# Substitutions in a minibinder against biotin carboxyl carrier protein

The target was the biotin carboxyl carrier protein of a bacterial acetyl-CoA carboxylase.

Target sequence: ATALRPSRPEPAQRVPVSDTADGVVAPLFGVAYLQPDPDAPPFVTVGQAITAGTTLCVIEAMKMFHEVRADRDGAVAAILVSTGQEVEAGQELMRIR

Starting binder sequence: SYYRRRRGGISLEEQQRFMRRLTKEERPLYRRVARAVRRGASVEDLRELFRRYMEGEASLEELVEEFLRRQ

Backbone model:
């Protein structure tokens, strides 16, 4: 294509801040579930490599289930909640590095 | 699986609009409502509570007391 990527002043000197958001937080108050069924293995485990879009857990609230999905690739560094635990909006659920 | 058993409920977007209006003092009241709905309180009554709160018709405390009384 004749449309080349134009040279630009260094807006790339802006450092992306993706590393400051390694915490995965609850979108709302509810109850967390780490597996899709009581007898199933968990969606993820500590140390597991994941990709953007991977389901990490679900939150039950107001008679709806809400999937919490990874927003980036990485690995699960920590799981901070348990199945059946009430969680607050903004509460950290997991860390992804 | 949990997330495949659908129940009539309030969408994530609607819940988030409501939560953005809550003050810190109002958060315990929201939790009481959420727990009641989990135990079977009426979702239609909940939608009415959300509407009245967003319209400013009464305090959240008054709305939650009315909601819980009707369950």
């Amino acid at each position: 294509a004749t449309a080349l990527r134009p040279s630009r002043p260094e807006p790339a000197q802006r450092v992306p801040v993706s590393d400051t958001a390694d915490g995965v937080v609850a979108p709302l108050f509810g109850v967390a579930y780490l597996q899709p069924d009581p007898d199933a293995p968990p969606f993820v485990t500590v140390g597991q490599a994941i990709t953007a879009g991977t389901t990490l857990c679900v939150i039950e609230a107001m008679k709806m289930f809400h999937e919490v999905r990874a927003d980036r690739d990485g690995a699960v560094a920590a799981i901070l909640v348990s199945t059946g635990q009430e969680v607050e909006a903004g509460q950290e659920l997991m860390r992804i590095r | 699986s949990y997330y495949r058993r659908r129940r009539g409920g309030i969408s994530l977007e609607e819940q988030q609009r409501f939560m953005r209006r809550l003050t810190k003092e109002e958060r315990p009241l929201y939790r009481r409502v959420a727990r009641a709905v989990r135990r079977g309180a009426s979702v239609e009554d909940l939608r009415e509570l959300f509407r009245r709160y967003m319209e400013g018709e009464a305090s959240l405390e008054e709305l939650v007391e009315e909601f819980l009384r009707r369950q």

All structures and changes in binding were predicted by computation, and none was measured experimentally.

## The N-terminal loop and the helices facing target F29

The first candidate carried Q15W and V37Y, and its predicted binding moved sharply downward from that of the starting design. Binder Q15 had lain against target L28, A61 and M62 and hydrogen-bonded to H66, while binder V37 had touched target M62 and K63. The candidate could not be placed reliably on the target, possibly because the large rings did not fit around M62. The starting design remained the parent, meaning the best design so far, from which the next candidate was made.

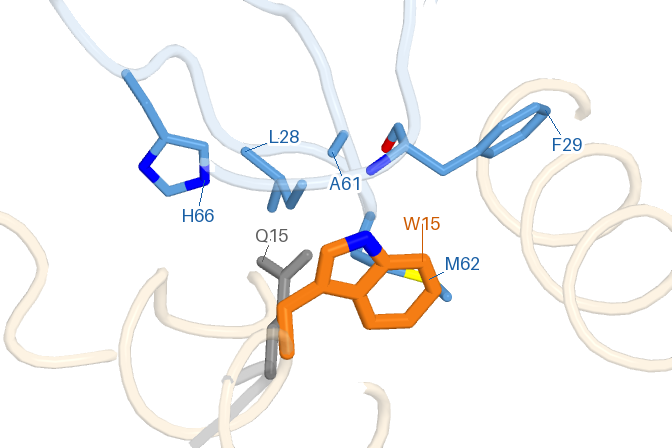
Q15W overlaid on the parent's pose near target L28, F29, A61, M62 and H66, with the old side chain gray, the new one orange and target residues blue. Only one of the repeated predictions is pictured each time, with dashes for its possible hydrogen bonds; the text follows the consensus of the predictions, so the two can differ.

The binder was next altered by Y3H and I10E, which greatly loosened its modelled grip. Binder Y3 had rested on a hydrophobic patch of target P36, F43, V58 and F65, and binder I10 had packed against target M62 and shared a backbone hydrogen bond with it. No dependable bound structure emerged. Both substitutions put more polar groups at nonpolar contacts, so either could have been responsible.

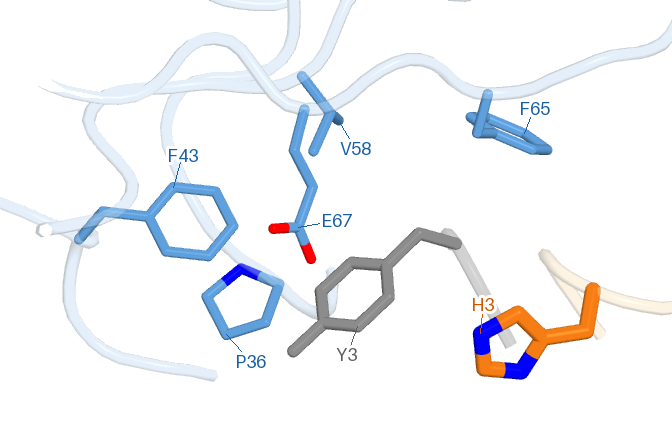
Y3H overlaid on the parent's pose, with target P36, F43, V58, F65 and E67.

With R7E and M19E, predicted affinity rose far above the parent's. Binder R7 had pressed against the similarly charged target K63, whereas E7 only grazed it, presumably relieving repulsion. Binder E19 kept the methionine's contact with target L28, added packing against F29 and hydrogen-bonded to the F29 backbone. Elsewhere, binder Q15 and Q16 gained hydrogen bonds to the target backbone at F29 and P27, respectively, and binder R27 formed a salt bridge with target E88. Both substitutions were carried forward.

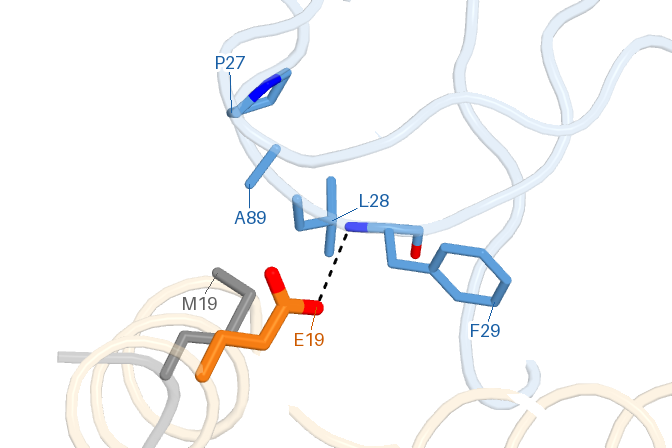
M19E beside target P27, L28, F29 and A89.

When R27Y and E61R were introduced, binding was predicted to weaken. The salt bridge from binder R27 to target E88 became a hydrogen bond from a neutral tyrosine, and binder E19 stopped packing against target F29. Binder position 61, in helix 4, had no persistent target contact with either side chain, although an indirect effect of its charge reversal could not be excluded. Neither substitution was kept.

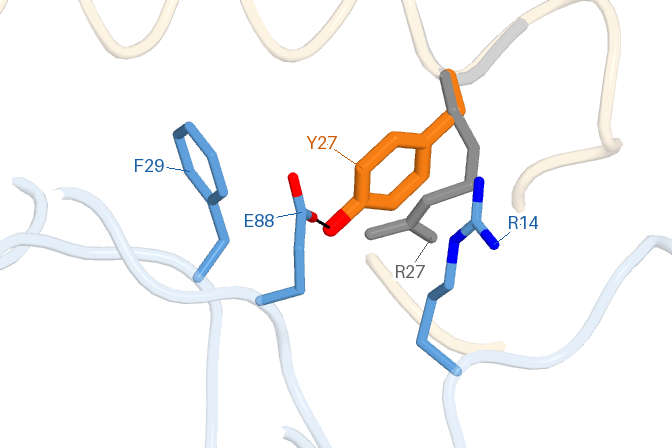
R27Y with target R14, F29 and E88, the parent overlaid on the candidate's pose.

R6N, R31K and S59P together produced tighter computed binding than the parent. Binder R6 had only brushed target M64 and F65, but the shorter N6 packed against both and hydrogen-bonded to the F65 backbone. Binder K31 preserved the arginine's contact with target F29 and its salt bridge to E88, and binder position 59 stayed out of the interface. The N6 contacts offered the most direct explanation, though N6 was not tested alone. All three substitutions entered the parent.

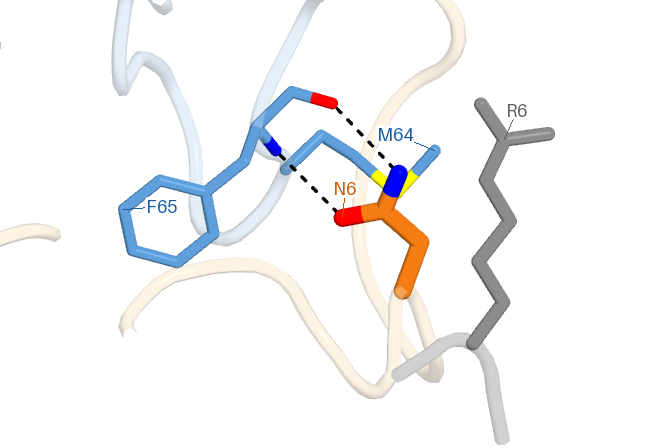
R6N beside target M64 and F65.

For the candidate with R27Y and V33A, predicted binding persisted essentially unchanged. Binder Y27 lay against target E88 in place of the salt bridge, and binder position 33 made no lasting target contact before or after. Binder R35 gained packing against target E86, while binder Y2 and Y3 lost some of theirs. The R27 salt bridge thus appeared dispensable here, unless V33A offset its loss. The parent was retained.

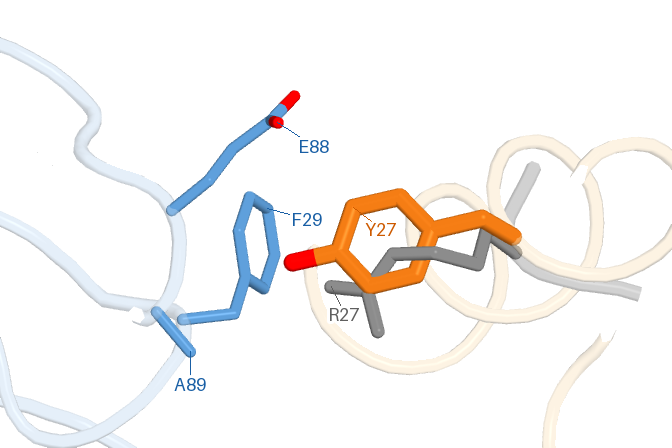
R27Y beside target F29, E88 and A89.

## The target's M62 turn and P36 loop

After G9A and V37E, modelled binding fell steeply. Binder position 9 only skimmed target M62, K63 and M64 in either form. Binder E37 gained a salt bridge to target K63 and a hydrogen bond to its backbone, but also sat near the negatively charged target E60. Meanwhile, target M62 lost its backbone bond to binder I10 and its packing with binder A34. Repulsion, or the loss of a flexible glycine beside I10, may have outweighed the new bonds, and the pair was discarded.

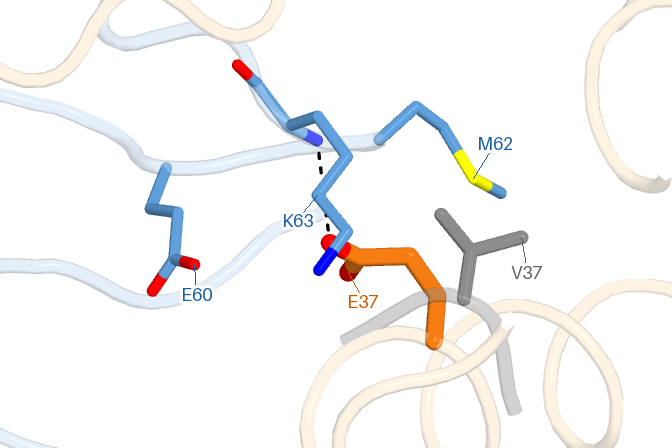
V37E among target E60, M62 and K63.

Altering the binder by Y2F and R38I loosened its predicted hold. Binder F2 kept the backbone bond to target P36, but lost the tyrosine's hydrogen bond to Q35 and its packing with D37 and P38, while gaining contact with V58. Binder I38 still touched target V31 but could not replace the arginine's salt bridge to target E86. Each substitution removed a polar interaction, and neither was adopted.

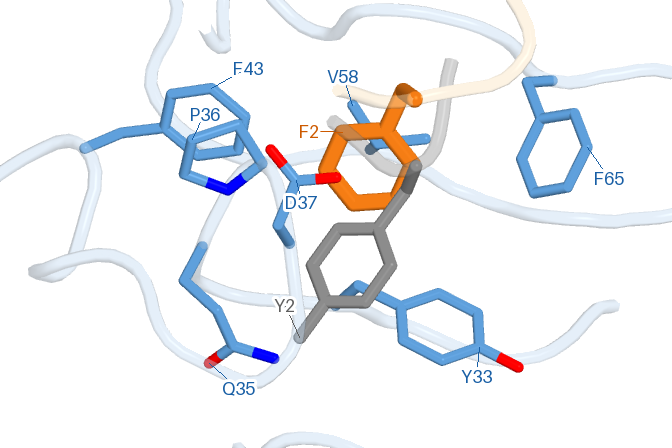
Y2F with target Y33, Q35, P36, D37, V58 and F65, the parent overlaid on the candidate's pose.

The computed affinity of the L12Q and E19D candidate sank far below the parent's. Binder residue 12 left target P27 and L28 for H66. Binder D19, one methylene shorter than glutamate, made no stable contact and was probably unable to reach the target F29 backbone. Binder I10 also came away from target M62, and binder R27 lost its salt bridge to target E88.

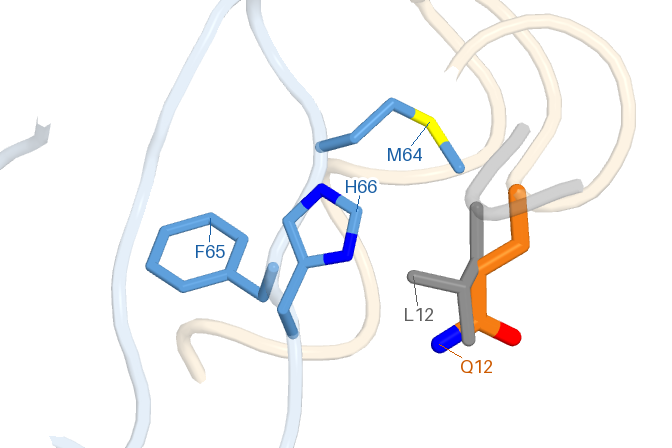
L12Q with target M64, F65 and H66, the parent overlaid on the candidate's pose.

Introducing Y2R and Q15R into the same parent was predicted to weaken binding greatly. The ring of binder Y2 had contacted target Y33, F65 and the loop from Q35 to P38, whereas R2 held on to none of them. Its neighbor Y3 lost target F43 and E67. Binder R15 exchanged target M62 for M64 and hydrogen-bonded to the A61 backbone, which apparently did not compensate for the missing aromatic anchor.

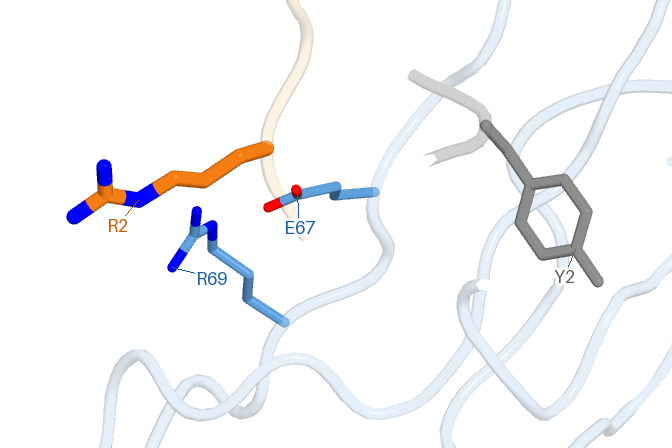
Y2R with target E67 and R69, the parent overlaid on the candidate's pose.

## Helix 2 and the N-terminal tyrosines

K31V and A34L produced much looser modelled binding than the parent. Binder V31 still touched target F29, but the lysine's salt bridge to target E88 was gone. Binder L34 met target F29 and M62 as the alanine had, while binder V37 lost target K63 and binder L12 lost target P27. The missing charge, crowding by the larger leucine, or both could have accounted for the decline.

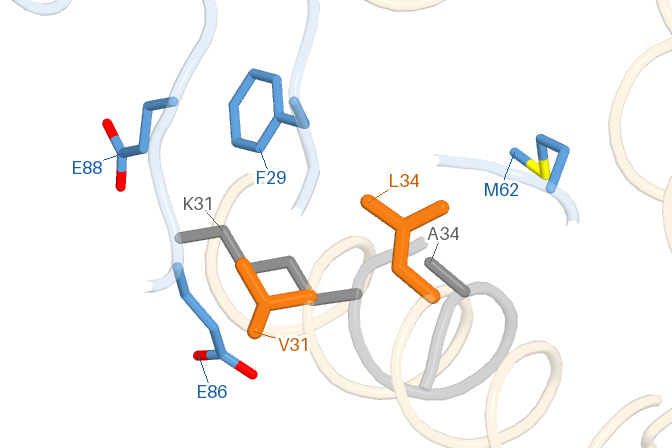
A34L and K31V facing target F29, M62, E86 and E88.

For the Y2I and R35P candidate, predicted binding deteriorated severely, and no trustworthy arrangement of the complex was obtained. Isoleucine removed the ring that had lain along the target's P36 loop. Proline removed the side chain that had formed a salt bridge with target E86 and, lacking a backbone amide hydrogen, may also have distorted the binder's helix 2.

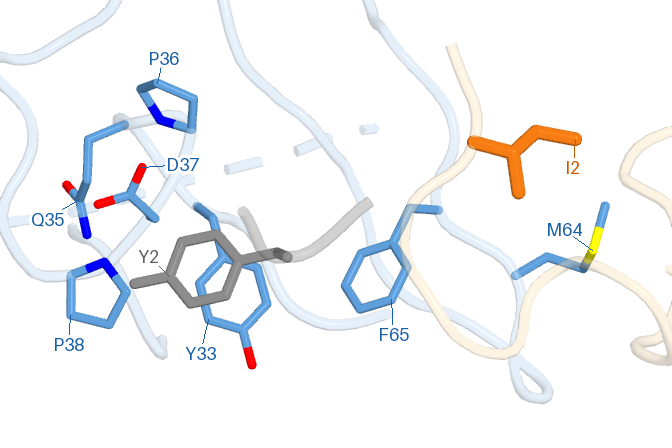
Y2I overlaid on the parent's pose, with target Y33, Q35, P36, D37, P38 and F65.

Following Y2F, Q15L and E19D, computed binding moved far downward. Binder F2 stayed against target Y33, P36, D37 and P38 but made neither of the tyrosine's hydrogen bonds. Binder L15 added packing with target A61 and M64, while binder I10 lost target M62. Binder D19 scarcely reached target L28 and F29. Additional nonpolar contact seemed a poor exchange for the lost hydrogen bonds.

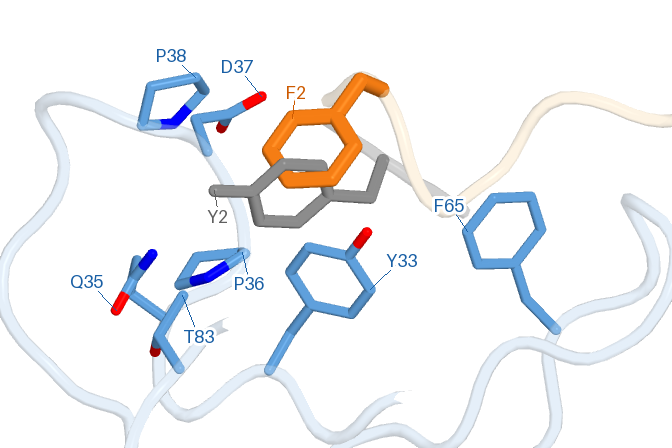
Y2F beside target Y33, Q35, P36, D37, P38 and F65.

The binder was then altered by Y3F and Q15M, and its expected grip slackened. Binder F3 stayed on target P36, F43, V58 and F65 but, without the hydroxyl, lost the hydrogen bond to target E67. Binder M15 spread onto target A61 and M64, and binder I10 again lost its packing and backbone bond with target M62. Since leucine had given the same pattern, a nonpolar residue at binder position 15 may have displaced I10. The parent stayed as it was.

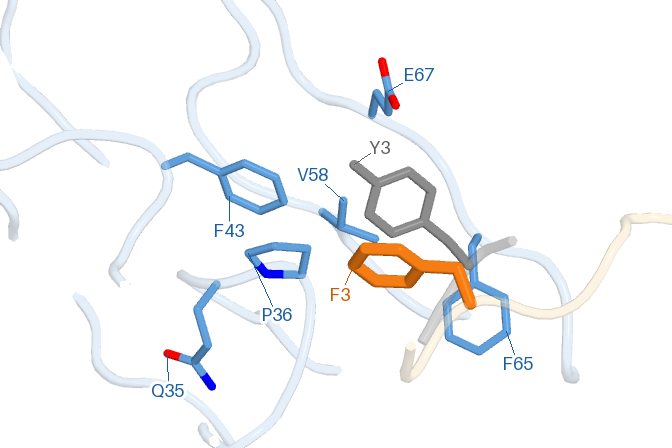
Y3F beside target Q35, P36, F43, V58, F65 and E67.

## The surface from target F29 to K63

With N6G and E19D, predicted affinity dropped far beneath that of the parent. Binder G6 gave up the asparagine's packing and its hydrogen bond to the target F65 backbone, keeping only a glancing contact with M64. Binder D19 again missed the target F29 backbone and merely brushed A89. The bonds from binder Q16 to target P27 and from binder R27 to target E88, both of which had first appeared alongside E19, were lost too.

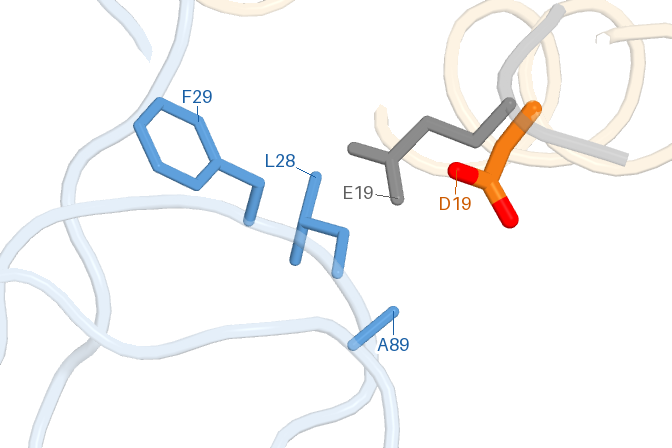
E19D near target L28, F29 and A89.

When E19G and Y30W were introduced, binding was expected to become much weaker. Binder G19 had no side chain with which to reach target L28 or F29, and the bulkier W30 kept target M62 but lost F29. Binder R38 gained a salt bridge to target E60, while binder R27 lost its own to target E88. Every candidate that shortened E19 fared much worse, although each also carried another substitution.

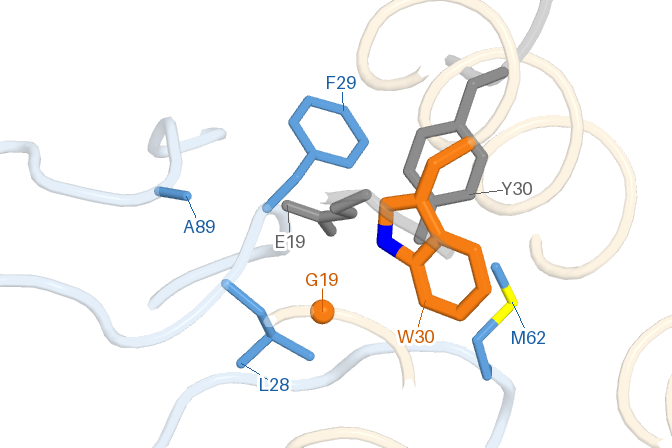
Y30W and E19G near target L28, F29, M62 and A89.

E7R and L46M produced looser predicted binding than the parent. The restored binder R7 made no consistent target contact, so its earlier close approach to target K63 did not recur. Binder M46 packed against target M62 as the leucine had. Binder I10 detached from M62 and binder Y3 lost its hydrogen bond to target E67, but the contacts at the substituted positions did not explain why.

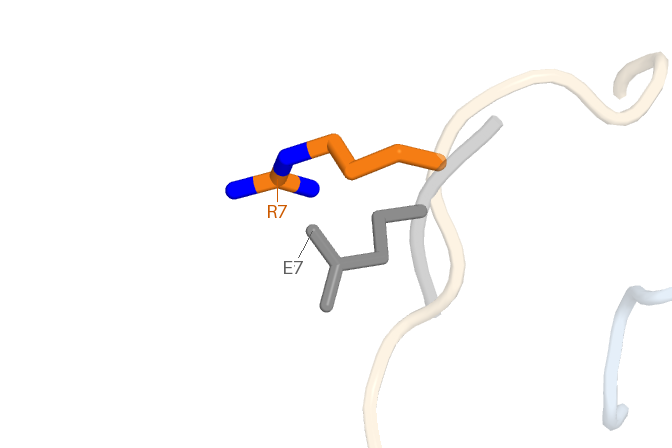
E7R, with no target residue close enough to be drawn.

For the Y30F and V33A candidate, predicted binding improved. Binder F30 lay against target F29 and M62 just as the tyrosine had, and binder A33 remained out of contact. A little packing was lost elsewhere, so the contacts did not account for the gain. Removing a hydroxyl beside nonpolar residues may have helped, as may alanine's greater preference for helices. Both substitutions were carried forward.

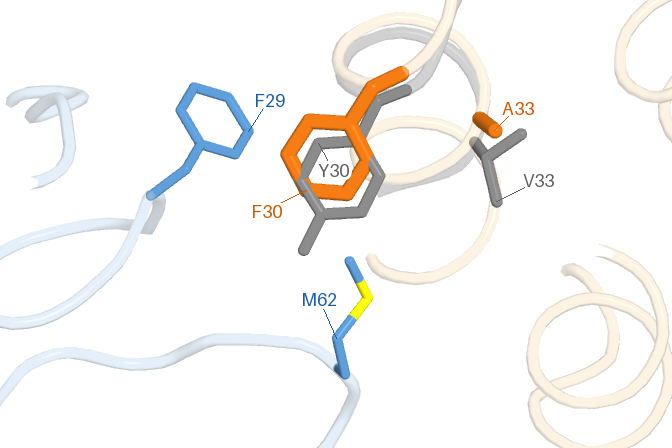
Y30F and V33A with target F29 and M62.

After Q15T and R35Q, modelled binding moved sharply downward from the new parent. Binder T15 still touched target L28 and M62 but lacked the glutamine's hydrogen bond to the target F29 backbone, probably because it was too short. Binder Q35 packed against target E86 and hydrogen-bonded to it, without the charge needed for a salt bridge. Neither substitution was kept.

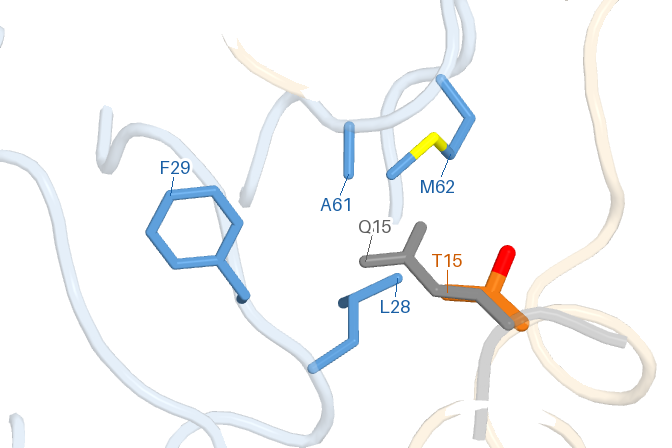
Q15T beside target L28, F29, A61 and M62.

## The interface as a whole

The best design overall combined R6N, R7E, M19E, Y30F, R31K, V33A and S59P. It was predicted to bind far better than the starting design, and its interface was modelled with confidence.

Final binder sequence: SYYRRNEGGISLEEQQRFERRLTKEERPLFKRAARAVRRGASVEDLRELFRRYMEGEAPLEELVEEFLRRQ

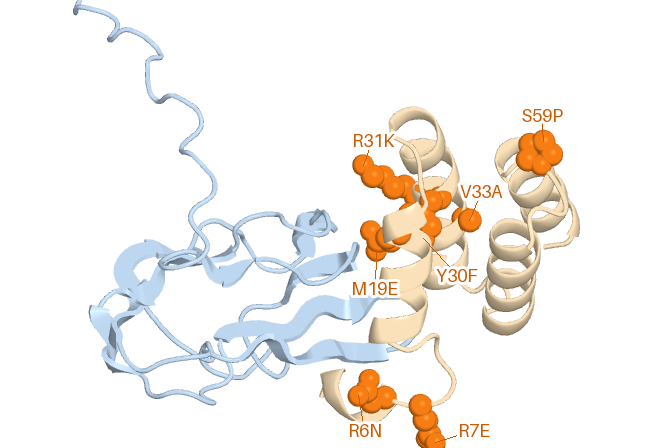
The final complex, with the target pale blue, the binder pale orange and side chains that differ from the start as orange spheres.

The predictions favored a binder that surrounded target F29 and M62 with closely fitting nonpolar side chains. Binder F30 and A34 met both residues, binder I10 and L46 added to the cover of M62, and binder L12 lay on the neighboring target P27 and L28. Around this core, they favored hydrogen bonds to the target backbone: binder Q15 and E19 to F29, Q16 to P27, N6 to F65, and the main chains of Y2 and I10 to P36 and M62. At the edges, they favored tyrosines at binder positions 2 and 3, which combined ring packing with hydrogen bonds to target Q35 and E67. They also favored positive charges on helix 2, with binder K31 and, less clearly, R27 facing target E88, and binder R35 and R38 facing target E86.

Because substitutions were made in groups, preferences at single positions remained inferences. With that limit, the predictions argued against shortening binder E19, replacing Q15 or either N-terminal tyrosine, making I10 or L12 polar, enlarging F30, A34 or V37, restoring arginine at position 7, or removing the charge at position 31, 35 or 38.